Designing a minibinder for a Streptomyces pyridoxamine 5'-phosphate oxidase family protein

Target sequence: MSTDVRAIELLRRVRYGRVATSMRAMPFVAPARHIVRDGNVVLRMHRGMGYHRACGGSVVAYGADNFSSGEPGLWSVQFTGTANMIRPTEDELALFGGGPHRVDGEPFEPVYMSLTPRFATVHLLEYATDHAAEDRAGHLPGGSSACVCPDGDRDGRPDGRRDADRDGQPVVRTEGRPAEYLAG

Starting binder: MSEIQKELIKIFLKIFKEADNLDDFLDILSREENKEAFEAFMNLSYIEELELVEKLLELIENSGLSEETKEKIIKHVDALHVIYIAKFL

Modelled complex:
């Protein structure tokens, strides 16, 4: 299985990630909701603060992970490519579903972008299992056991993050990765 | 600044002049003839890469190019920077 195919399959298991870009070498990172369509990634962001202007017509990185899921097999995926502002189709809007009522105290104002991946990376973090290893059969398709879920049709998979992640902030903690930057 | 960083700056400036838009820039960057330069760029330390990007920005800002052209080329520099830092996300 190619890295791109694996990365896309992992991305389908979660609903949120972080978009990163650069403006004159100044980094910007913002949360986003994603869906996957035909191997492309479509992002929904809040218009506030204007981060979408830094992303539209630019190269961005989009990262997502399962770090807050409670699952023993941890992974992260990153996609890098050109982001373009779009008007989503009716089917895409249905897949996104409703958004938050407010973002940082402001009414949610969605903006949408396509990301055409040029590079994809998968990171696997493997921990030694204990004797209580679980018997997971992979990803739950439409299960309502966790509800941060993918769903079979609406959102691809019913469990989305169904296990323990329905209100998590799965991506909020990525900024604390000093080991990779030697935060000197 | 190292000799590798200086050579990369020359190569990237040439590519910026060739590229018509951001997708074209990414295509040119992916050509076999630029593979060695791209790998050298990706192997820079974080400090070396940041020095290179800042120098590119300085050269573009101090050029005689129109403001519109400067903004276009600056997006190519930012694309290099995003590609580099993405390996740490």

Every structure and outcome here is a computer prediction, not a laboratory measurement.

Binder Tyr46 makes no steady target contact, while Val82, in helix 5, rests on the target's strand residues Thr21, Ser22, Val59, Val60 and Ala61. What do Y46R and V82A do?

Prediction: Binding is weaker, and the binder cannot be placed reliably. Alanine may leave a gap against the strands, though Y46R could also contribute.

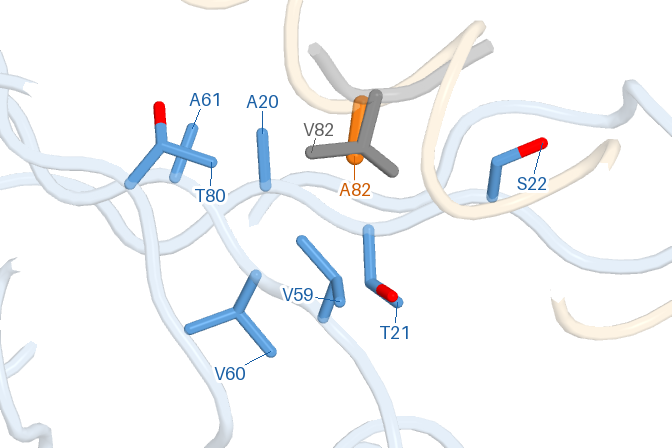
V82A (old side chain gray, new orange) with target residues in blue, including Ser22, Val59 and Ala61. Here and below, any dashes link polar atoms that lie close in one sampled model; the description keeps to bonds found in a majority of the models.

Binder Asp78 hydrogen-bonds to target Ser22 and the loop backbone at Arg24 and Ala25; neighboring Ala79 touches target Val59. How do D78E and A79L fare?

Prediction: The predicted effect is strongly negative, with no trustworthy pose. Glutamate may overreach those hydrogen bonds, or leucine may crowd Val59.

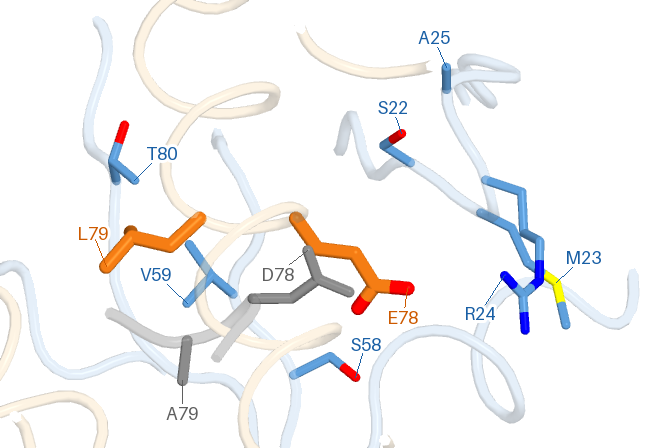
D78E and A79L with target Ser22, Arg24, Ala25 and Val59.

What about F38I with D78T, replacing the same aspartate and a helix 3 phenylalanine that grazes target Phe119?

Prediction: Predicted binding is far weaker, and placement is again uncertain. Both Asp78 replacements accompany large losses, suggesting that its short carboxylate suits the loop, although neither comes alone.

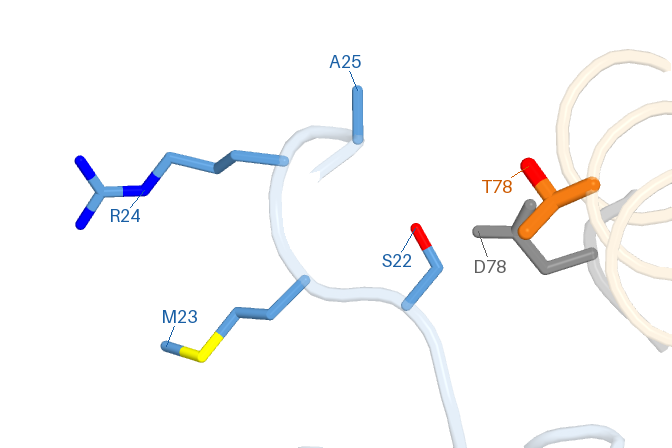
D78T with target Ser22, Met23, Arg24 and Ala25.

Binder Leu57, in helix 4, lies against target Arg24, and Phe88 has no lasting partner. What follows from L57I and F88Y?

Prediction: Predicted binding is essentially unchanged. Ile57 keeps the Arg24 contact, probably because it is similarly sized and nonpolar. Tyr88 stays unengaged, and binder Leu89 loses a backbone hydrogen bond to target Gln78.

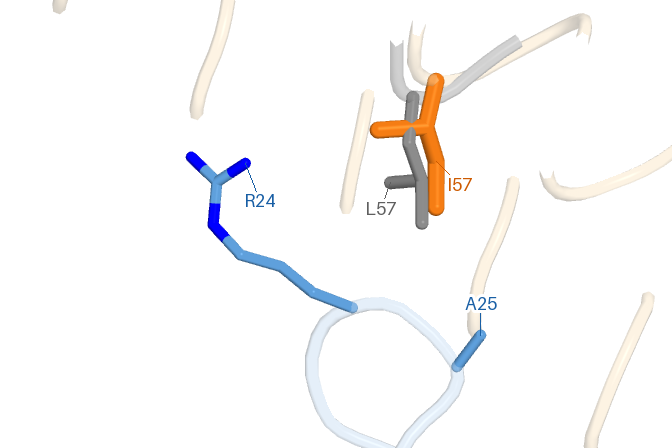
L57I with target Arg24 and Ala25.

Binder Leu26, in helix 2, meets target Val59 and Arg118, while Ile74, in helix 5, leans on Arg24. What happens with L26E and I74L?

Prediction: The pair is predicted to weaken binding greatly, and no dependable pose emerges. Burying a charge against Val59 could be costly despite the nearby arginine, but I74L may share responsibility.

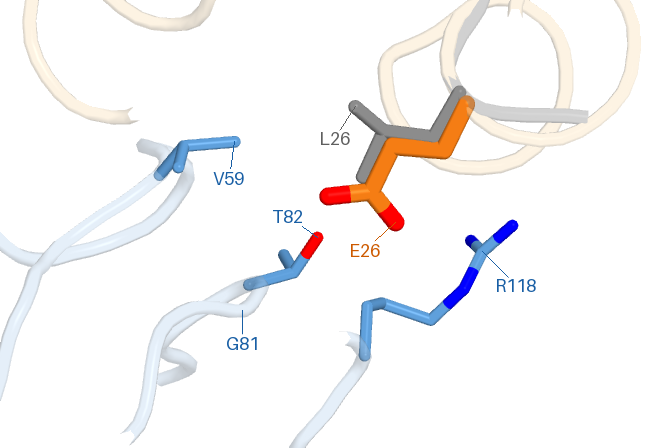
L26E, overlaid on the earlier design's pose, with target Val59 and Arg118.

Binder Glu61 forms a salt bridge with target Arg24, and terminal Leu89 touches and hydrogen-bonds to target Gln78. How does a trial of E61W and L89Q go?

Prediction: The variant is predicted to bind worse, in an uncertain position. Tryptophan cannot form the salt bridge and glutamine is more polar than leucine; either could matter.

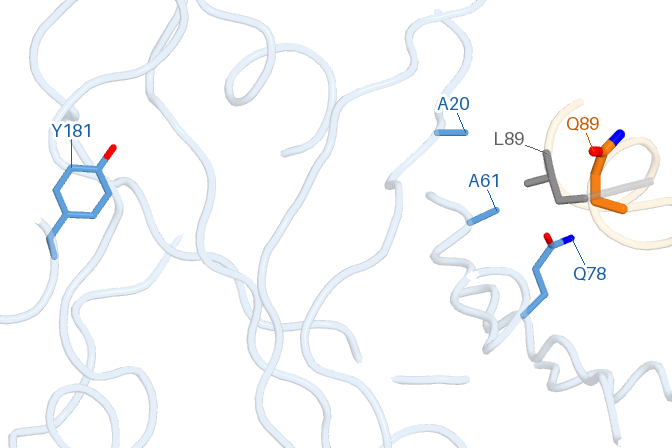
L89Q with target Ala20, Ala61 and Gln78.

Binder Leu57 contacts target Arg24, whereas Glu71, in helix 5, has no steady partner. What is the effect of L57E and E71Y?

Prediction: It is negative, and the binder's placement is unresolved. Arg24 may prefer a nonpolar neighbor at position 57, beside its hydrocarbon stem, though the tyrosine's share is unknown.

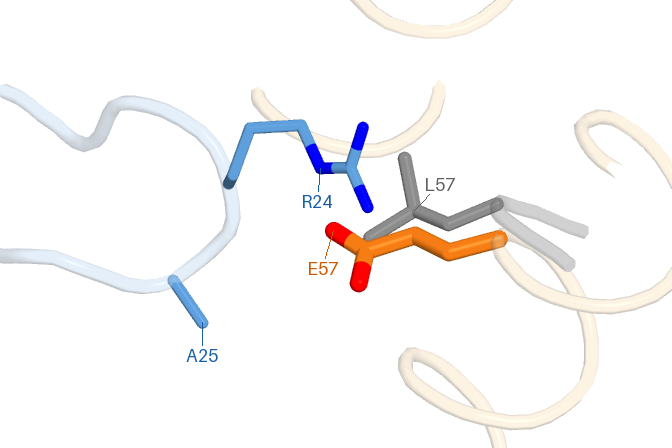
L57E with target Arg24 and Ala25.

Binder Leu22, in helix 2, sits against target Ser58 and Val59. What comes of L22A, together with E71D at the unengaged glutamate?

Prediction: Predicted binding is much stronger, and this becomes the parent sequence. The binder shifts: Ala22 touches only Ser58, Asp71 forms a salt bridge with target Arg24, and binder Asp23 settles against target Thr82. Binder Leu89 trades Gln78 for target Ala20 and a backbone hydrogen bond to Arg18. The smaller alanine may allow better seating, but this trial cannot separate the substitutions.

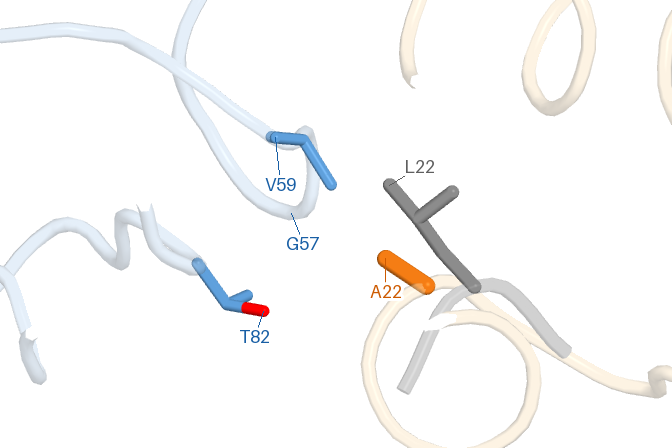
L22A, with the old binder overlaid on the new pose, near target Gly57, Val59 and Thr82.

Binder Lys14, in helix 1, has no regular target contact, while Ile83, in helix 5, presses on target Thr80 and Phe119. What do K14E and I83V bring?

Prediction: The variant is far inferior by the score. Glu14 stays unengaged and Val83 keeps both partners, but the pose moves and binder Leu89 returns from target Arg18 to Gln78. The shorter valine may fill its space less well.

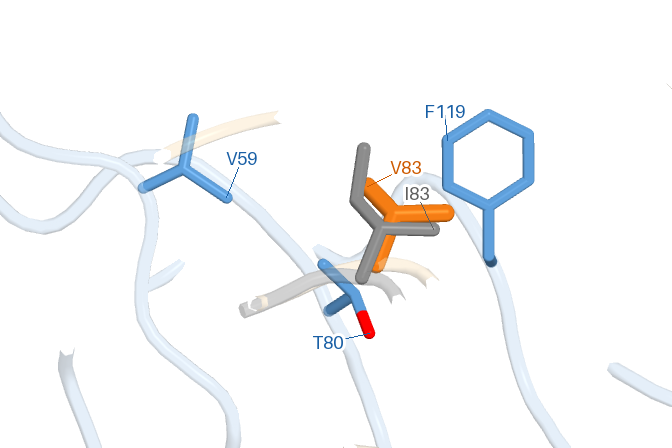
I83V with target Val59, Thr80 and Phe119.

Suppose L50K, at an unengaged helix 4 position, accompanies V82A, at the binder valine spanning the target strands. What results?

Prediction: Predicted binding weakens sharply. The pose shifts, Lys50 finds no partner, and Ala82 reaches only target Val59. Losing valine's methyl groups plausibly costs close packing.

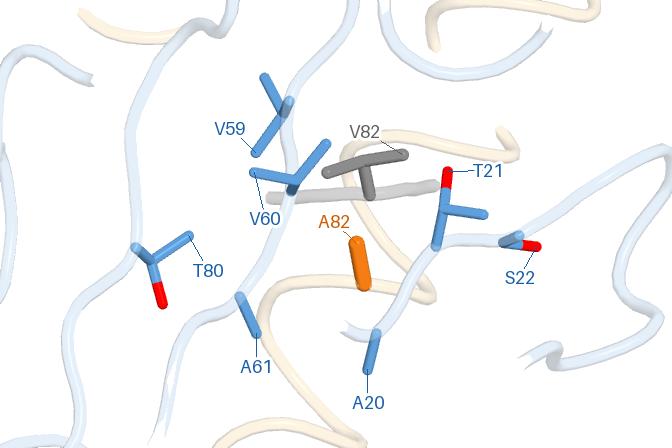
V82A with target Thr21, Ser22, Val59 and Ala61.

Neither Lys14 nor Glu54 of the binder holds a steady target contact. How do K14E and E54L compare with the parent sequence?

Prediction: The predicted effect is about neutral, so neither is kept. Leu54 merely brushes target Ala25, and Glu14 remains unengaged. K14E appears tolerated, pointing to I83V as the likelier cause of the earlier loss.

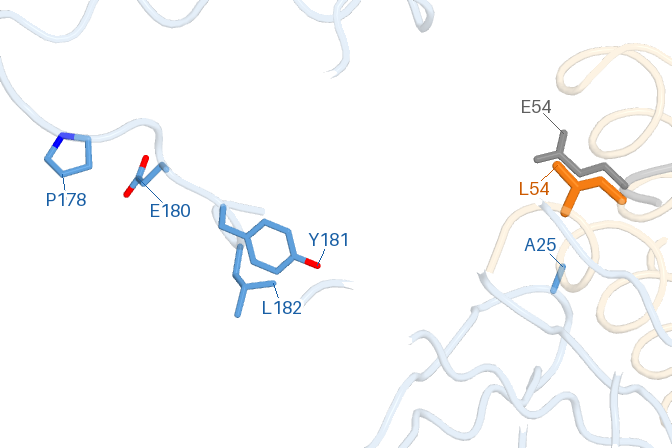
E54L with target Ala25, Pro178 and Tyr181.

Binder Asp71 pairs with target Arg24, while Phe88 lacks a steady partner. What do D71S and F88L change?

Prediction: They are predicted to weaken binding. Neither new residue engages the target. The pose shifts, breaking binder Asp23's salt bridge to target Arg118 and Leu89's contacts with Arg18 and Ala20. These wider changes may matter more than the lost Arg24 pairing.

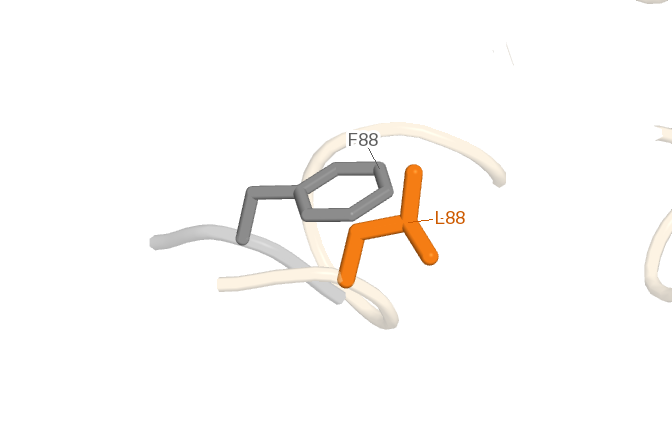
F88L, with the old binder overlaid on the new pose and no target residue near enough to draw.

Binder Ser66 lies in a loop without steady target contact, and Val82 covers the target strands. What about S66D with V82T?

Prediction: The design is predicted to bind much worse. Asp66 makes no lasting contact. In a shifted pose, Thr82 hydrogen-bonds to target Ser22 and still touches Val59 and Val60, while binder Asp78 loses its own Ser22 bond. The added hydroxyl may compete with the aspartate at a spot better suited to nonpolar packing.

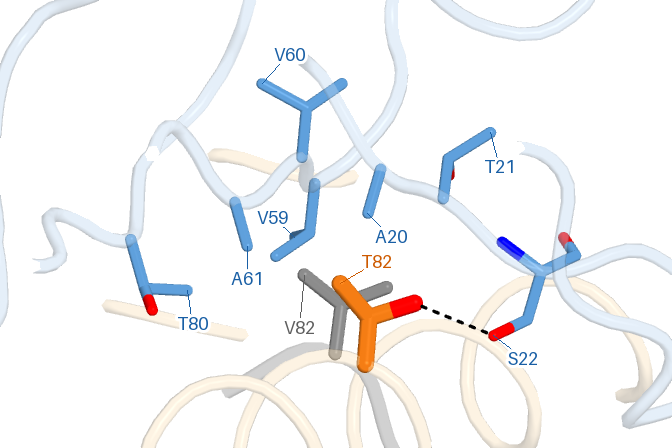
V82T with target Ser22, Val59, Val60 and Ala61.

Binder Ser30, in helix 2, skims target Phe119, and Ile74 rests on Arg24. How do S30W and I74R perform?

Prediction: Predicted binding is weaker. Trp30 gains contact with target Arg118, Phe119 and Pro178, but Arg74 puts positive charge beside Arg24, which loses its salt bridge with binder Glu61. Repulsion may outweigh the added packing.

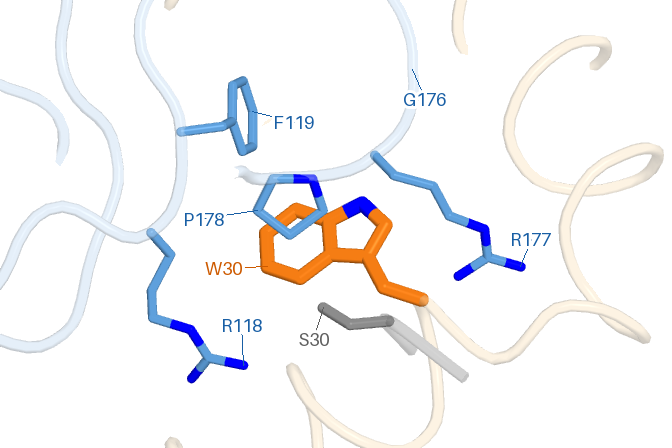
S30W with target Arg118, Phe119 and Pro178.

Binder His81 touches target Ser22 and Ala25; Leu89 lies on Ala20, Ala61, Tyr62 and Gly63, its backbone hydrogen-bonded to Arg18. What follows from H81L and L89F?

Prediction: The predicted effect is negative. The binder moves, Leu81 retains only Ala25, and Phe89 leaves leucine's site for a backbone hydrogen bond to target Gln78. The aromatic ring may fit that site poorly, though H81L also sacrifices contact.

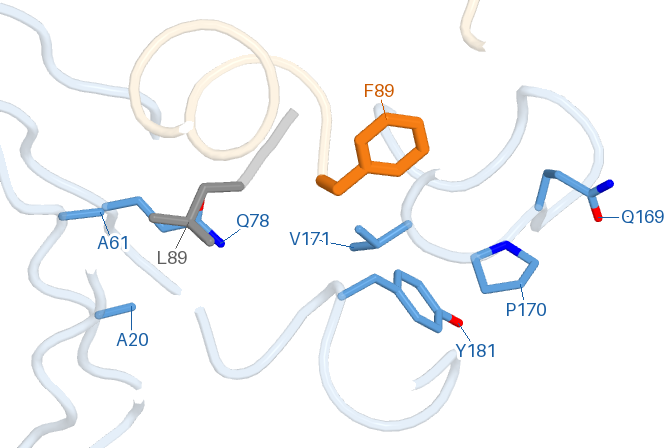
L89F with target Ala20, Ala61 and Gln78.

Binder Val53 only just reaches target Ala25, while Ile83 meets Thr80 and Phe119. What happens with V53A and I83V?

Prediction: Predicted binding is far weaker. Ala53 loses touch with the target, and Val83 keeps only Phe119. Another large loss involving I83V suggests that isoleucine's extra carbon matters.

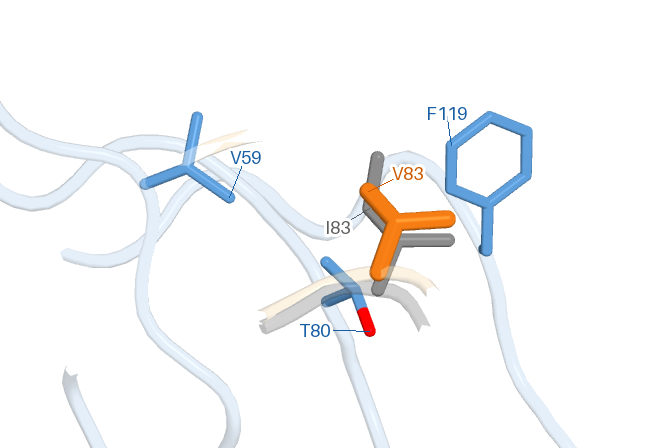
I83V with target Val59, Thr80 and Phe119.

Binder Ile47, in helix 4, has no steady target contact, and Asp71 forms a salt bridge with target Arg24. How do I47E and D71E fare?

Prediction: The variant is predicted to bind better and becomes the parent sequence. Neither glutamate holds a steady target contact, so the contacts do not explain the gain. Position 71 is back to its starting residue, suggesting that the salt bridge is dispensable and that L22A drove the earlier improvement.

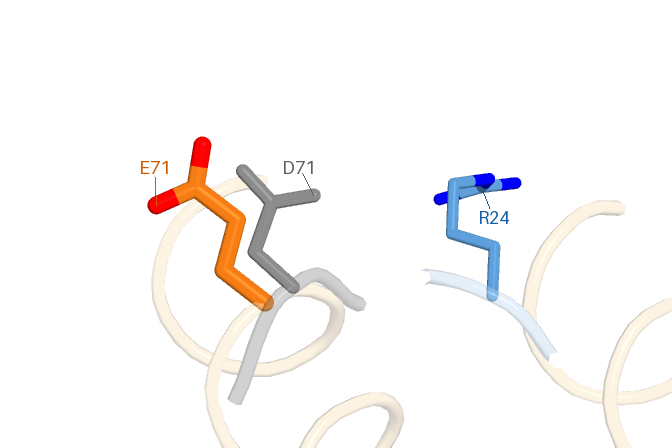
D71E with target Arg24.

With binder Leu57 on target Arg24 and Val82 across the strands, what do L57I and V82A do?

Prediction: The pair is inferior by the score. Ile57 touches target Arg24 and Ala25, but Ala82 keeps only Val59, and binder Ala22 leaves target Ser58. Since L57I appeared tolerated before, the smaller residue at 82 is the likelier cause.

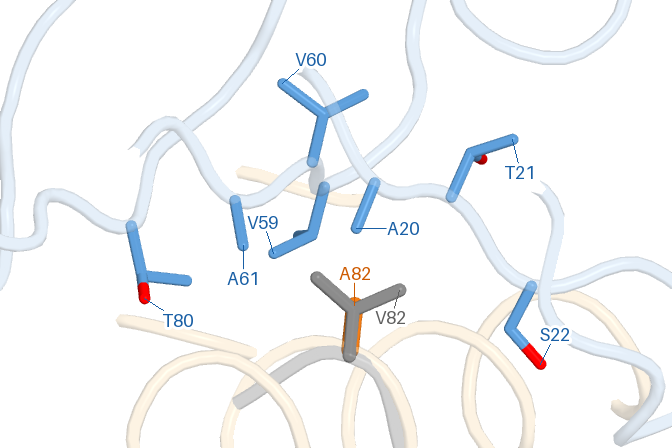
V82A with target Thr21, Ser22, Val59 and Ala61.

The best design overall carries L22A and I47E. It has a confidently modelled interface and is predicted to bind far better than the start.

Final binder: MSEIQKELIKIFLKIFKEADNADDFLDILSREENKEAFEAFMNLSYEEELELVEKLLELIENSGLSEETKEKIIKHVDALHVIYIAKFL

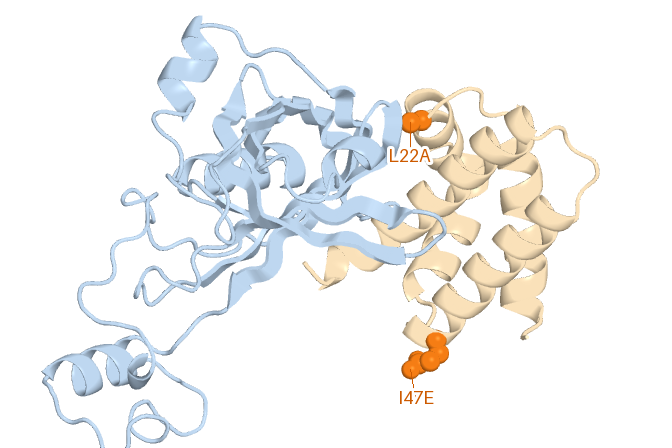
The final complex, with the target pale blue, the binder pale orange and side chains differing from the start as orange spheres.

What does this target want from a binder? Substitutions come in pairs, so individual preferences are inferred. On helix 5, the predictions favor a short carboxylate, Asp78, for target Ser22 and the adjoining loop backbone. They favor branched nonpolar side chains on the strands: Val82 across the Ser22 and Val59 patch, and Ile83 against Thr80 and Phe119. Terminal Leu89 suits the surface around target Ala20 and Ala61.

On helix 2, they favor a small residue at 22, nonpolar Leu26 against target Val59, and Asp23 and Asp27 beside Arg118. Target Arg24 appears best served by nonpolar binder residues at 57 and 74 plus a salt bridge from Glu61.

The predictions argue against shrinking binder positions 82 or 83, making 82 polar, replacing Asp78, putting charge at 26 or 57, and bringing positive charge near target Arg24. A new hydrogen bond or extra packing does not ensure stronger predicted binding when established contacts are disturbed.